User: What is the target, and where does the binder sit?

The target sequence: MNALPLFTKKFLFLFLLWLPFLSYSQTGIEVKKVEFEEGKSSTVIEGKLKGNQTIDYVLQAKEGQVLEVKFTSSNSANYFNLMAPGEEYVAFYNSSMDENSYTGKLEKSGEQRIRVYLMRSAARRNETADFKIEVSIKP

The starting binder: GTLTLKKYLEKDGKLEPLTVVIVNAEEPNDPDKPVIIKITAGHPRVVQVDDPEKAKKIIALILAEIAAAEGLSAKELQQKIVEKIKEILKQ

In silico complex, binder last:
């Protein structure tokens, strides 16, 4: 409903009226859909980041499937989190605390997120990163 | 630095660890060093806390919950702590 006229559309005031946690959207997060070609279970994504930019690469997957992520970047401060469906604050993997690769069974069906950003000091210096993500989902 | 805490919890005859790693625990006011918390009970749950006052509350919460835990499995304690962290982050 244009519960608000709200349609919002161009004024985006609906962002301010989202009682169900618009504040969790973390302003400035770009969302990109990960798509696999028909019959394929893997893909390669290339992207760029600068400063405080954050990109969420989203994909649908089911509990029990094996997610594999390999991440490389031109900037050592570039890292990623893996977020289960419905999570705003909590990751199940953080590459800055671990490795630039992940393999594991998913515990929850739905929209998984690969959240990519720069460490805070690099972001404050307005550094850039060119990165590549190899993503696969296997049964 | 890094603060690492480990507690073994017994439930149903199984003794399993809960491990907490807190990166940048002693410098929560440094905007270039966010507090990062990894709570592992089999599976890891990782939270980055940018607000220094919330980081201090969360570190205190984790210490209190680990010290007072009784009758919980490691996974139950992990979930309890994570839910309370989320409550603080929403404030």
């Amino acid at each position: 409903m244009n519960a608000l006229p709200l349609f919002t559309k161009k004024f985006l005031f609906l962002f301010l009226l989202w009682l169900p946690f618009l504040s969790y959207s973390q302003t400035g997060i770009e969302v990109k859909k990960v798509e696999f070609e028909e019959g394929k279970s893997s893909t390669v994504i290339e992207g760029k980041l600068k400063g405080n930019q954050t990109i969420d690469y989203v994909l649908q997957a089911k509990e029990g499937q094996v997610l594999e992520v390999k991440f490389t970047s031109s900037n050592s401060a570039n890292y990623f989190n893996l977020m289960a469906p419905g999570e705003e604050y909590v990751a199940f993997y953080n590459s800055s605390m671990d490795e630039n690769s992940y393999t594991g069974k998913l515990e929850k069906s739905g929209e998984q997120r690969i959240r990519v950003y720069l460490m805070r000091s690099a972001a404050r210096r307005n550094e850039t990163a060119d990165f590549k993500i190899e993503v696969s989902i296997k049964p | 630095g890094t603060l690492t805490l480990k507690k073994y919890l017994e439930k149903d005859g199984k003794l399993e660890p809960l491990t907490v790693v807190i990166v940048n625990a002693e410098e929560p006011n440094d905007p270039d060093k966010p507090v990062i918390i990894k709570i592992t009970a089999g599976h890891p749950r990782v939270v980055q806390v940018d607000d220094p006052e919330k980081a201090k509350k969360i570190i205190a919460l984790i210490l209190a919950e680990i010290a007072a835990a009784e009758g919980l499995s490691a996974k139950e304690l992990q979930q309890k702590i994570v839910e309370k962290i989320k409550e603080i982050l929403k404030q």

Reply: The target is a bacterial DNA breaking-rejoining protein, possibly one domain of it. The 91-residue minibinder lies against the target's strand around Ala91, between acidic Glu87, Asp98 and Glu107 and basic Arg120 and Arg124. All structures and outcomes here are computed, with no measured affinity behind them.

User: What does changing the binder's alanine 64 to lysine do?

Reply: Predicted affinity is essentially unchanged. Neither side chain at this first-helix position has a lasting target contact, so the starting design remains the running best.

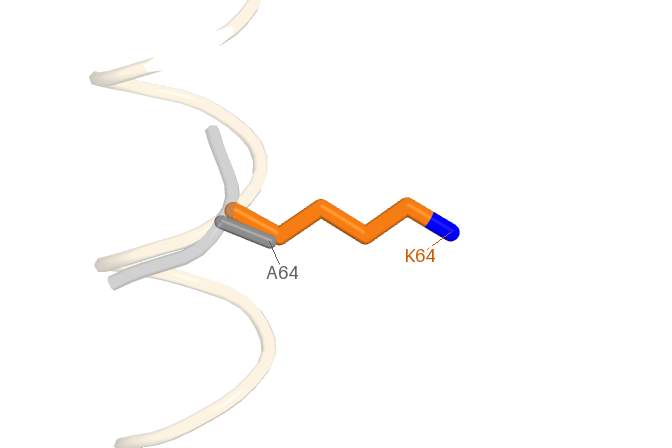
Alanine 64 to lysine, with old side chains gray, new ones orange and target residues blue, though none is close enough here. Each close-up shows one of several predicted models, with close polar atoms joined by dashes; the description keeps to bonds found in a majority of the models.

User: And lysine 38 to histidine?

Reply: Predicted affinity falls sharply, and no reliable pose emerges. From the third strand, Lys38 lies against the target's Met97 and forms a salt bridge with Asp98. Shorter, mostly neutral histidine probably cannot do both.

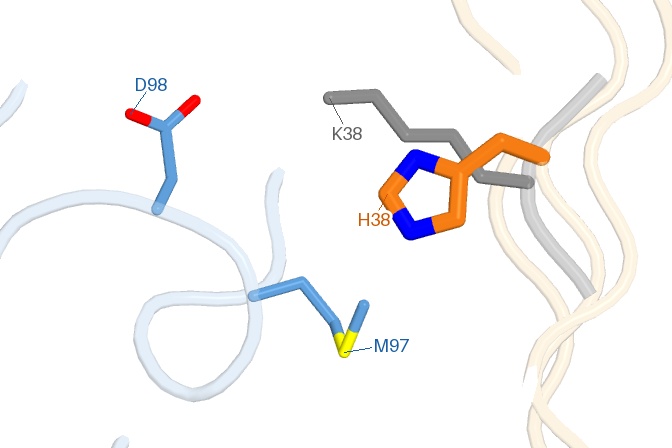
Lysine 38 to histidine, beside target Met97 and Asp98.

User: What about aspartate 32 to tyrosine, arginine 45 to tyrosine and leucine 89 to isoleucine?

Reply: The modelled interaction gets weaker. The tyrosines keep nearby contacts but lose salt bridges to the target's Arg124 and Glu87, while Ile89 still meets target Tyr89. New backbone hydrogen bonds to target Arg120 apparently cannot compensate.

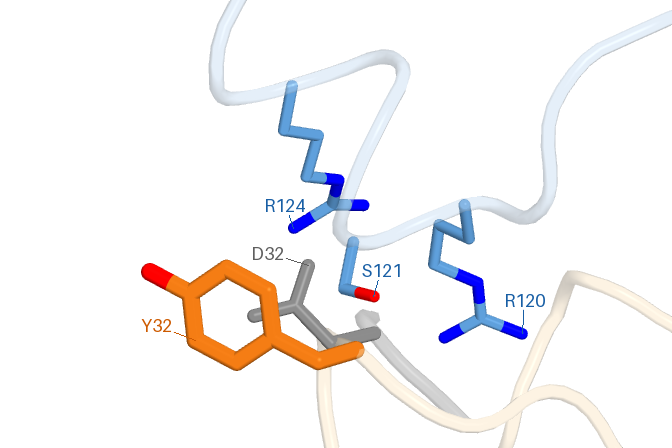
Aspartate 32 to tyrosine, near target Arg120, Ser121 and Arg124.

User: Histidine 43 to proline?

Reply: This is predicted to be advantageous, and becomes the running best. The loop residue loses its hydrogen bond to target Glu107 but stays against it, and binder Arg45 gains a salt bridge there. Proline's rigidity may help position that arginine.

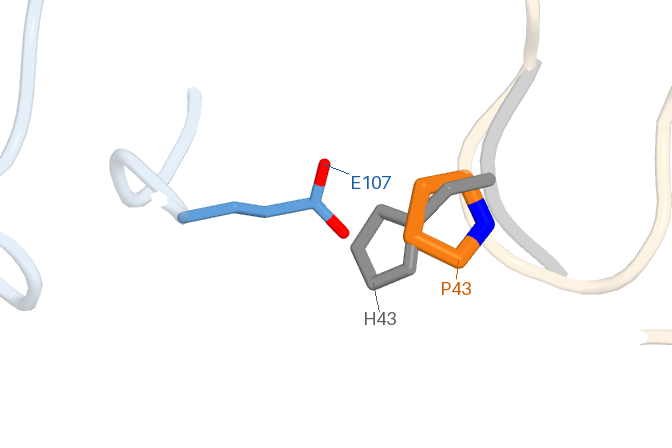
Histidine 43 to proline, beside target Glu107.

User: Proline 34 to threonine, arginine 45 to tryptophan and valine 46 to alanine?

Reply: Predicted affinity is much lower, with no dependable pose. The original residues touch target Arg120, pair with Glu107 and hydrogen-bond backbone to backbone with Ala91, respectively. No single substitution can be blamed.

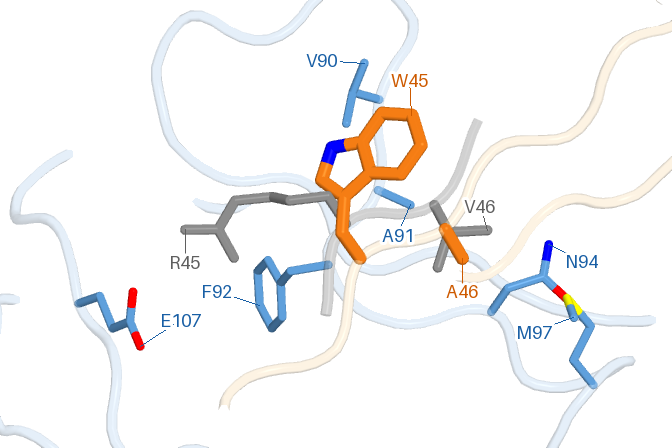
Valine 46 to alanine and arginine 45 to tryptophan, near target Val90, Ala91 and Glu107.

User: How does leucine 89 to valine fare?

Reply: It is predicted to be damaging. Both residues reach target Tyr89 from the second helix, but shorter, beta-branched valine may cover the ring less well and suit a helix poorly.

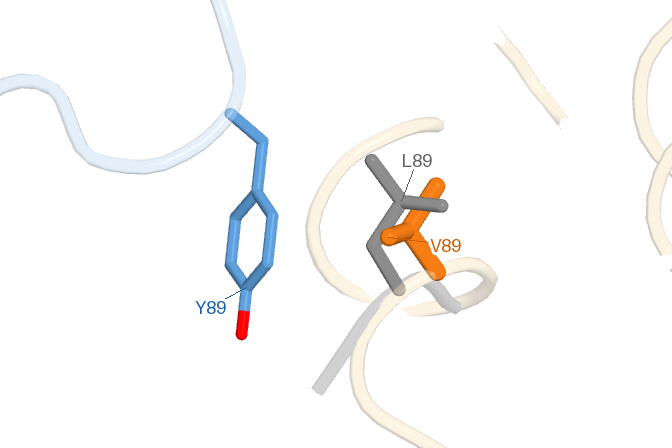
Leucine 89 to valine, against target Tyr89.

User: Arginine 45 to glutamate, lysine 86 to arginine and leucine 89 to valine?

Reply: Predicted affinity falls. Arg86 preserves the salt bridge to target Glu87, but Glu45 cannot pair with Glu107, and binder Lys90 loses target Tyr89. Val89 already does worse alone, so the charge reversal's share is unclear.

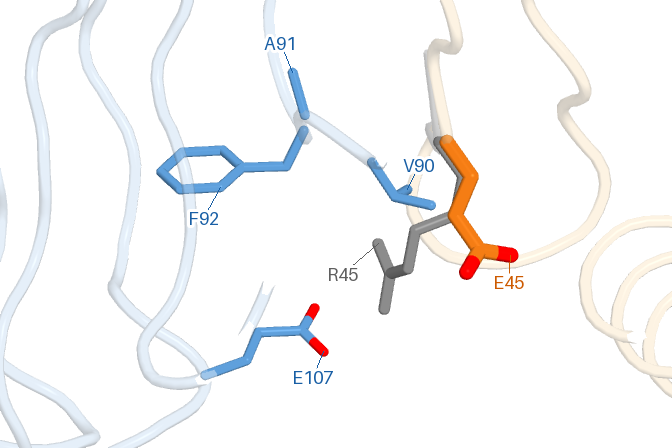
Arginine 45 to glutamate, near target Val90 and Glu107.

User: Proline 44 to leucine?

Reply: The modelled interaction gets weaker. Pro44, on the fourth strand, only grazes target Ala91 and Phe92. Leucine settles against Phe92, but binder Pro43 loses Glu107, suggesting that the adjoining loop shifts.

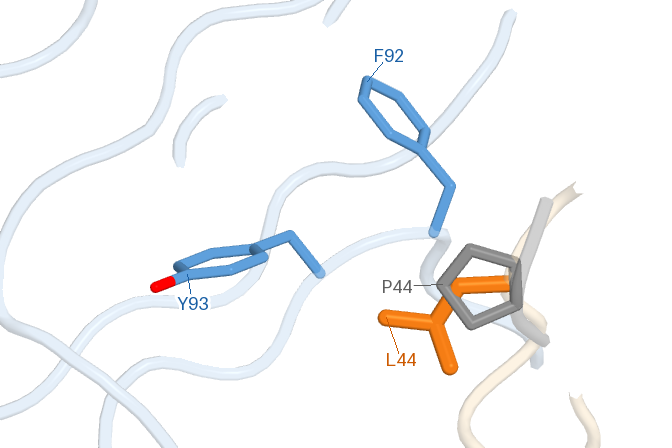
Proline 44 to leucine, near target Phe92 and Tyr93.

User: Asparagine 29 to aspartate, lysine 33 to asparagine and glutamate 70 to lysine?

Reply: Predicted affinity rises, and all three enter the running best. None of these loop positions holds a target contact before or after, so contacts do not explain the gain.

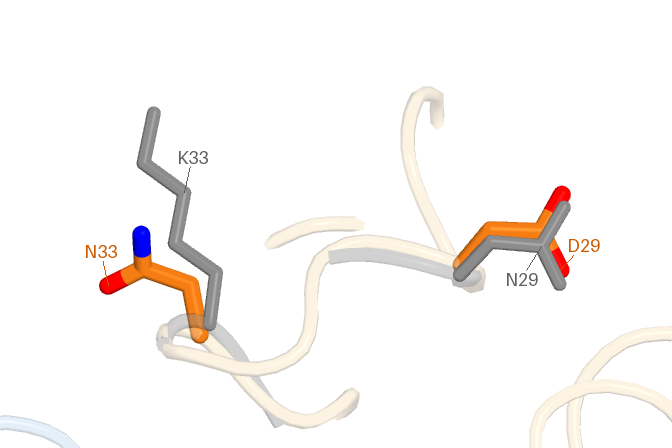
Lysine 33 to asparagine and asparagine 29 to aspartate, with no target residue close enough to draw.

User: Valine 21 to leucine with lysine 86 to glutamate?

Reply: Predicted affinity is lower. Position 21 skims target Met97 either way, but Glu86 replaces a salt bridge to target Glu87 with a likely repulsion. Binder Arg45 switches from Glu107 to Glu87, and binder Val82 loses target Val90.

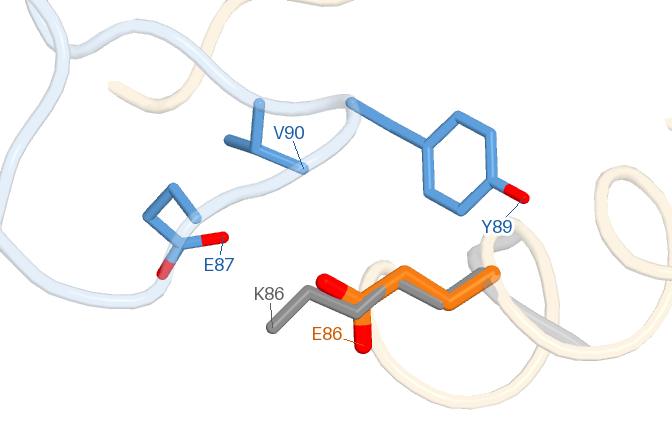
Lysine 86 to glutamate, near target Glu87, Tyr89 and Val90.

User: Lysine 38 to tyrosine, valine 82 to tyrosine and lysine 86 to methionine?

Reply: The set is predicted to be severely damaging, leaving the pose uncertain. It removes the charges that pair with target Asp98 and Glu87, and adds bulk where Val82 meets target Val90. Any of these could contribute.

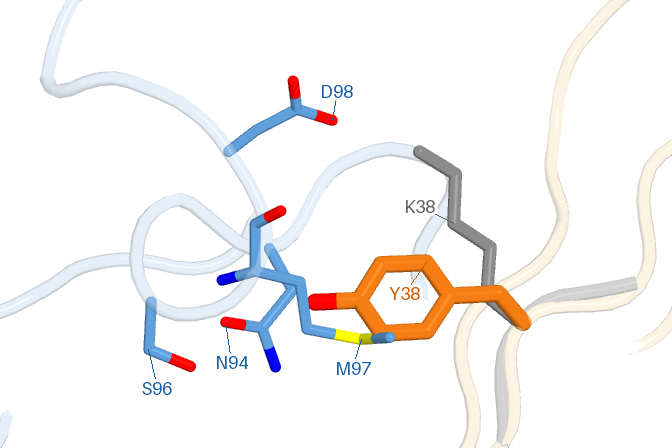
Lysine 38 to tyrosine, laid onto the earlier design's pose near target Met97 and Asp98.

User: What about alanine 64 to lysine on the current running best?

Reply: It is predicted to be tolerated, with no real change, and is not kept. The position still makes no stable contact.

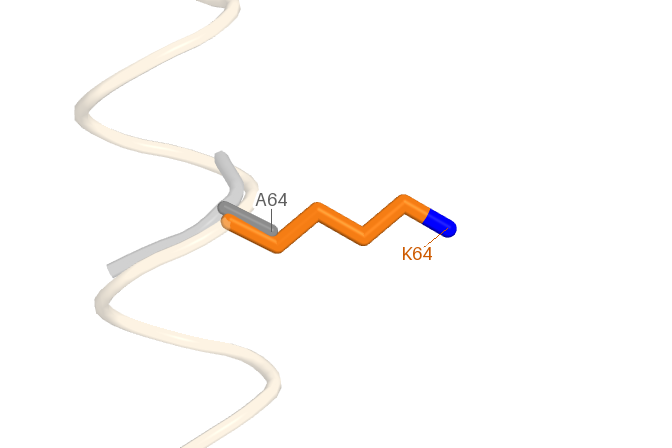
Alanine 64 to lysine, with no target residue near enough to show.

User: Arginine 45 to leucine?

Reply: Predicted affinity falls. Leucine keeps the contact with target Val90 but loses the Glu107 salt bridge, and binder Asp50 stops resting against target Arg120. This lone substitution suggests that nonpolar contact is not enough here.

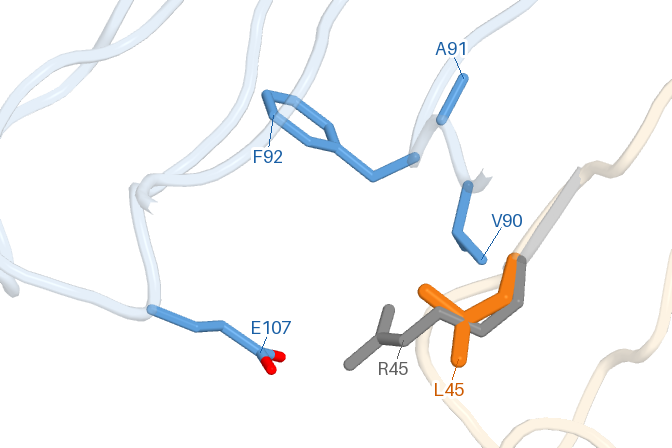
Arginine 45 to leucine, near target Val90 and Glu107.

User: Proline 28 to alanine, proline 31 to glutamate and proline 43 to glycine?

Reply: The modelled interaction gets weaker. Glu31 keeps a backbone hydrogen bond to target Arg120 and adds a salt bridge to Arg124, but Gly43 loses Glu107. Position 28 stays out of contact. Removing three prolines may loosen the loops.

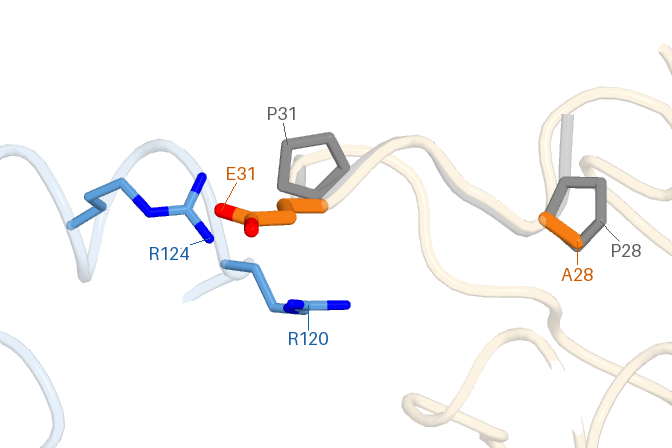
Proline 31 to glutamate and proline 28 to alanine, with target Arg120 and Arg124.

User: Arginine 45 to leucine, lysine 86 to glutamate and leucine 89 to isoleucine?

Reply: Predicted affinity drops steeply. Leu45 touches target Val90 and Phe92, and Ile89 keeps target Tyr89, but the salt bridges to Glu107 and Glu87 both vanish. Glu86 also faces Glu87 with a like charge, probably compounding the loss.

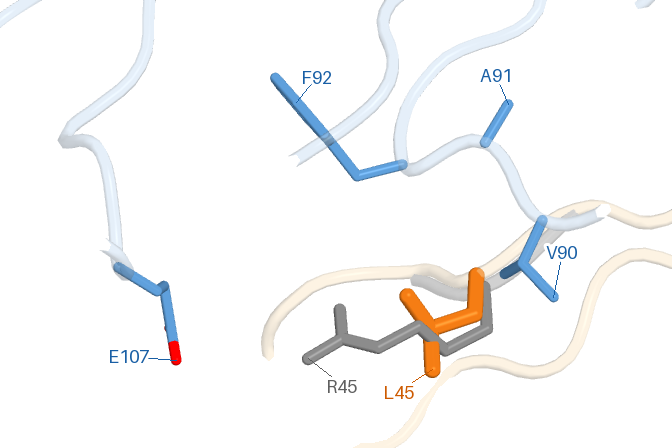
Arginine 45 to leucine, beside target Val90, Phe92 and Glu107.

User: Proline 34 to tryptophan with lysine 90 to arginine?

Reply: The modelled interaction gets stronger, and this candidate becomes the running best. Trp34 adds target Tyr117 to the loop's Arg120 contact, while Arg90 keeps target Tyr89. Binder Asp32 and Gln48 gain hydrogen bonds to target Ser121 and Asn81, though binder Asp50 loses its Arg120 salt bridge. Tryptophan's broad ring plausibly helps, but its effect is not isolated.

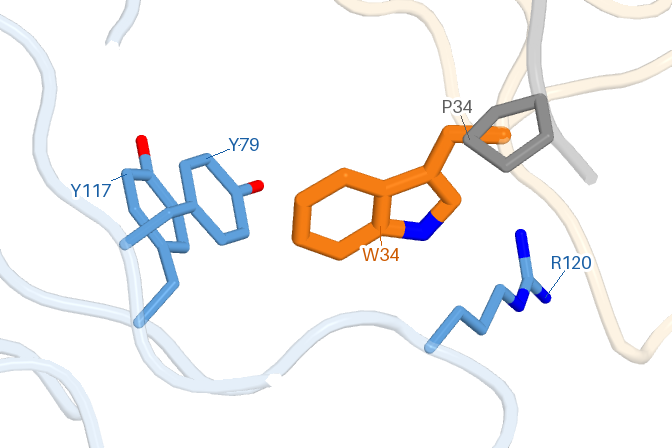
Proline 34 to tryptophan, near target Tyr79, Tyr117 and Arg120.

User: Tryptophan 34 to tyrosine, arginine 45 to valine and glutamine 48 to tryptophan?

Reply: Predicted affinity is far lower. Tyr34 trades target Tyr117 and Arg120 for Met119, and Val45 loses the Glu107 salt bridge. Trp48 still meets Tyr117 but gives up glutamine's hydrogen bonds to target Tyr79, Asn81 and Asn94.

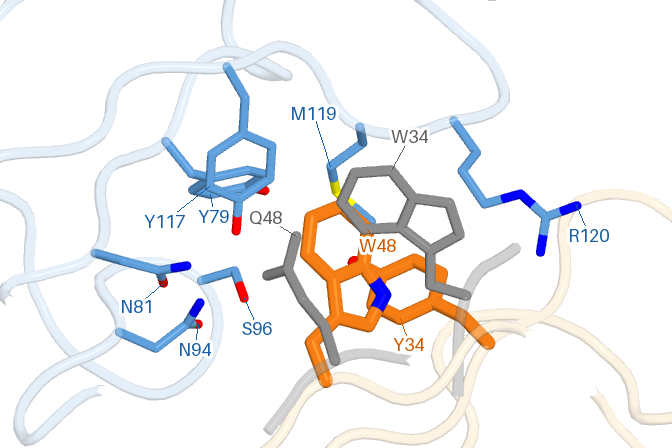
Glutamine 48 to tryptophan and tryptophan 34 to tyrosine, near target Tyr79, Asn81, Tyr117 and Met119.

User: Valine 46 to isoleucine, glutamine 48 to asparagine and aspartate 50 to asparagine?

Reply: Predicted affinity falls. Ile46 keeps its backbone bond to target Ala91 and touches more surface, including Tyr93. However, shorter Asn48 misses target Asn94 and Tyr117, Asn50 loses Arg120, and binder Asp32 leaves target Ser121.

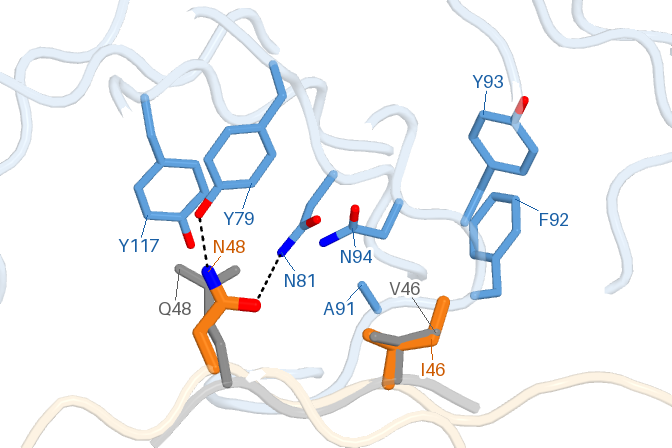
Valine 46 to isoleucine and glutamine 48 to asparagine, near target Tyr79, Asn81, Ala91 and Asn94.

User: Which design is best overall?

Reply: The one carrying Asp29, Asn33, Trp34, Pro43, Lys70 and Arg90. Its predicted affinity is much higher than the starting design's, and its modelled interface is confident.

Its sequence: GTLTLKKYLEKDGKLEPLTVVIVNAEEPDDPDNWVIIKITAGPPRVVQVDDPEKAKKIIALILAEIAAAKGLSAKELQQKIVEKIKEILRQ

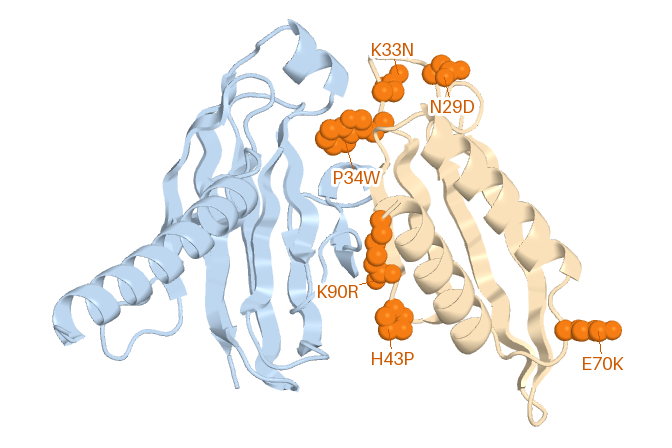
The final complex, target pale blue and binder pale orange, with side chains that differ from the start as orange spheres.

User: So what does this target want from a binder?

Reply: The predictions favor positive side chains facing its acids: binder Lys38 at Asp98, Arg45 at Glu107 and Lys86 at Glu87. Between them, binder Val46 pairs its backbone with target Ala91, with Pro43 and Pro44 just before it. Binder Val21 and Ile36 cover target Met97, Val47 and Val82 cover target Val90, and Leu89 and Arg90 meet target Tyr89.

With less certainty, since these positions change only in groups, they favor a large aromatic at binder position 34 against target Tyr117 and Arg120, glutamine's reach and hydrogen bonds at 48, and aspartate at 32 facing target Arg124.

They disfavor removing the positive charges at binder positions 38 and 45, an acid at 86, valine at 89, and giving up salt bridges or hydrogen bonds for extra nonpolar contact.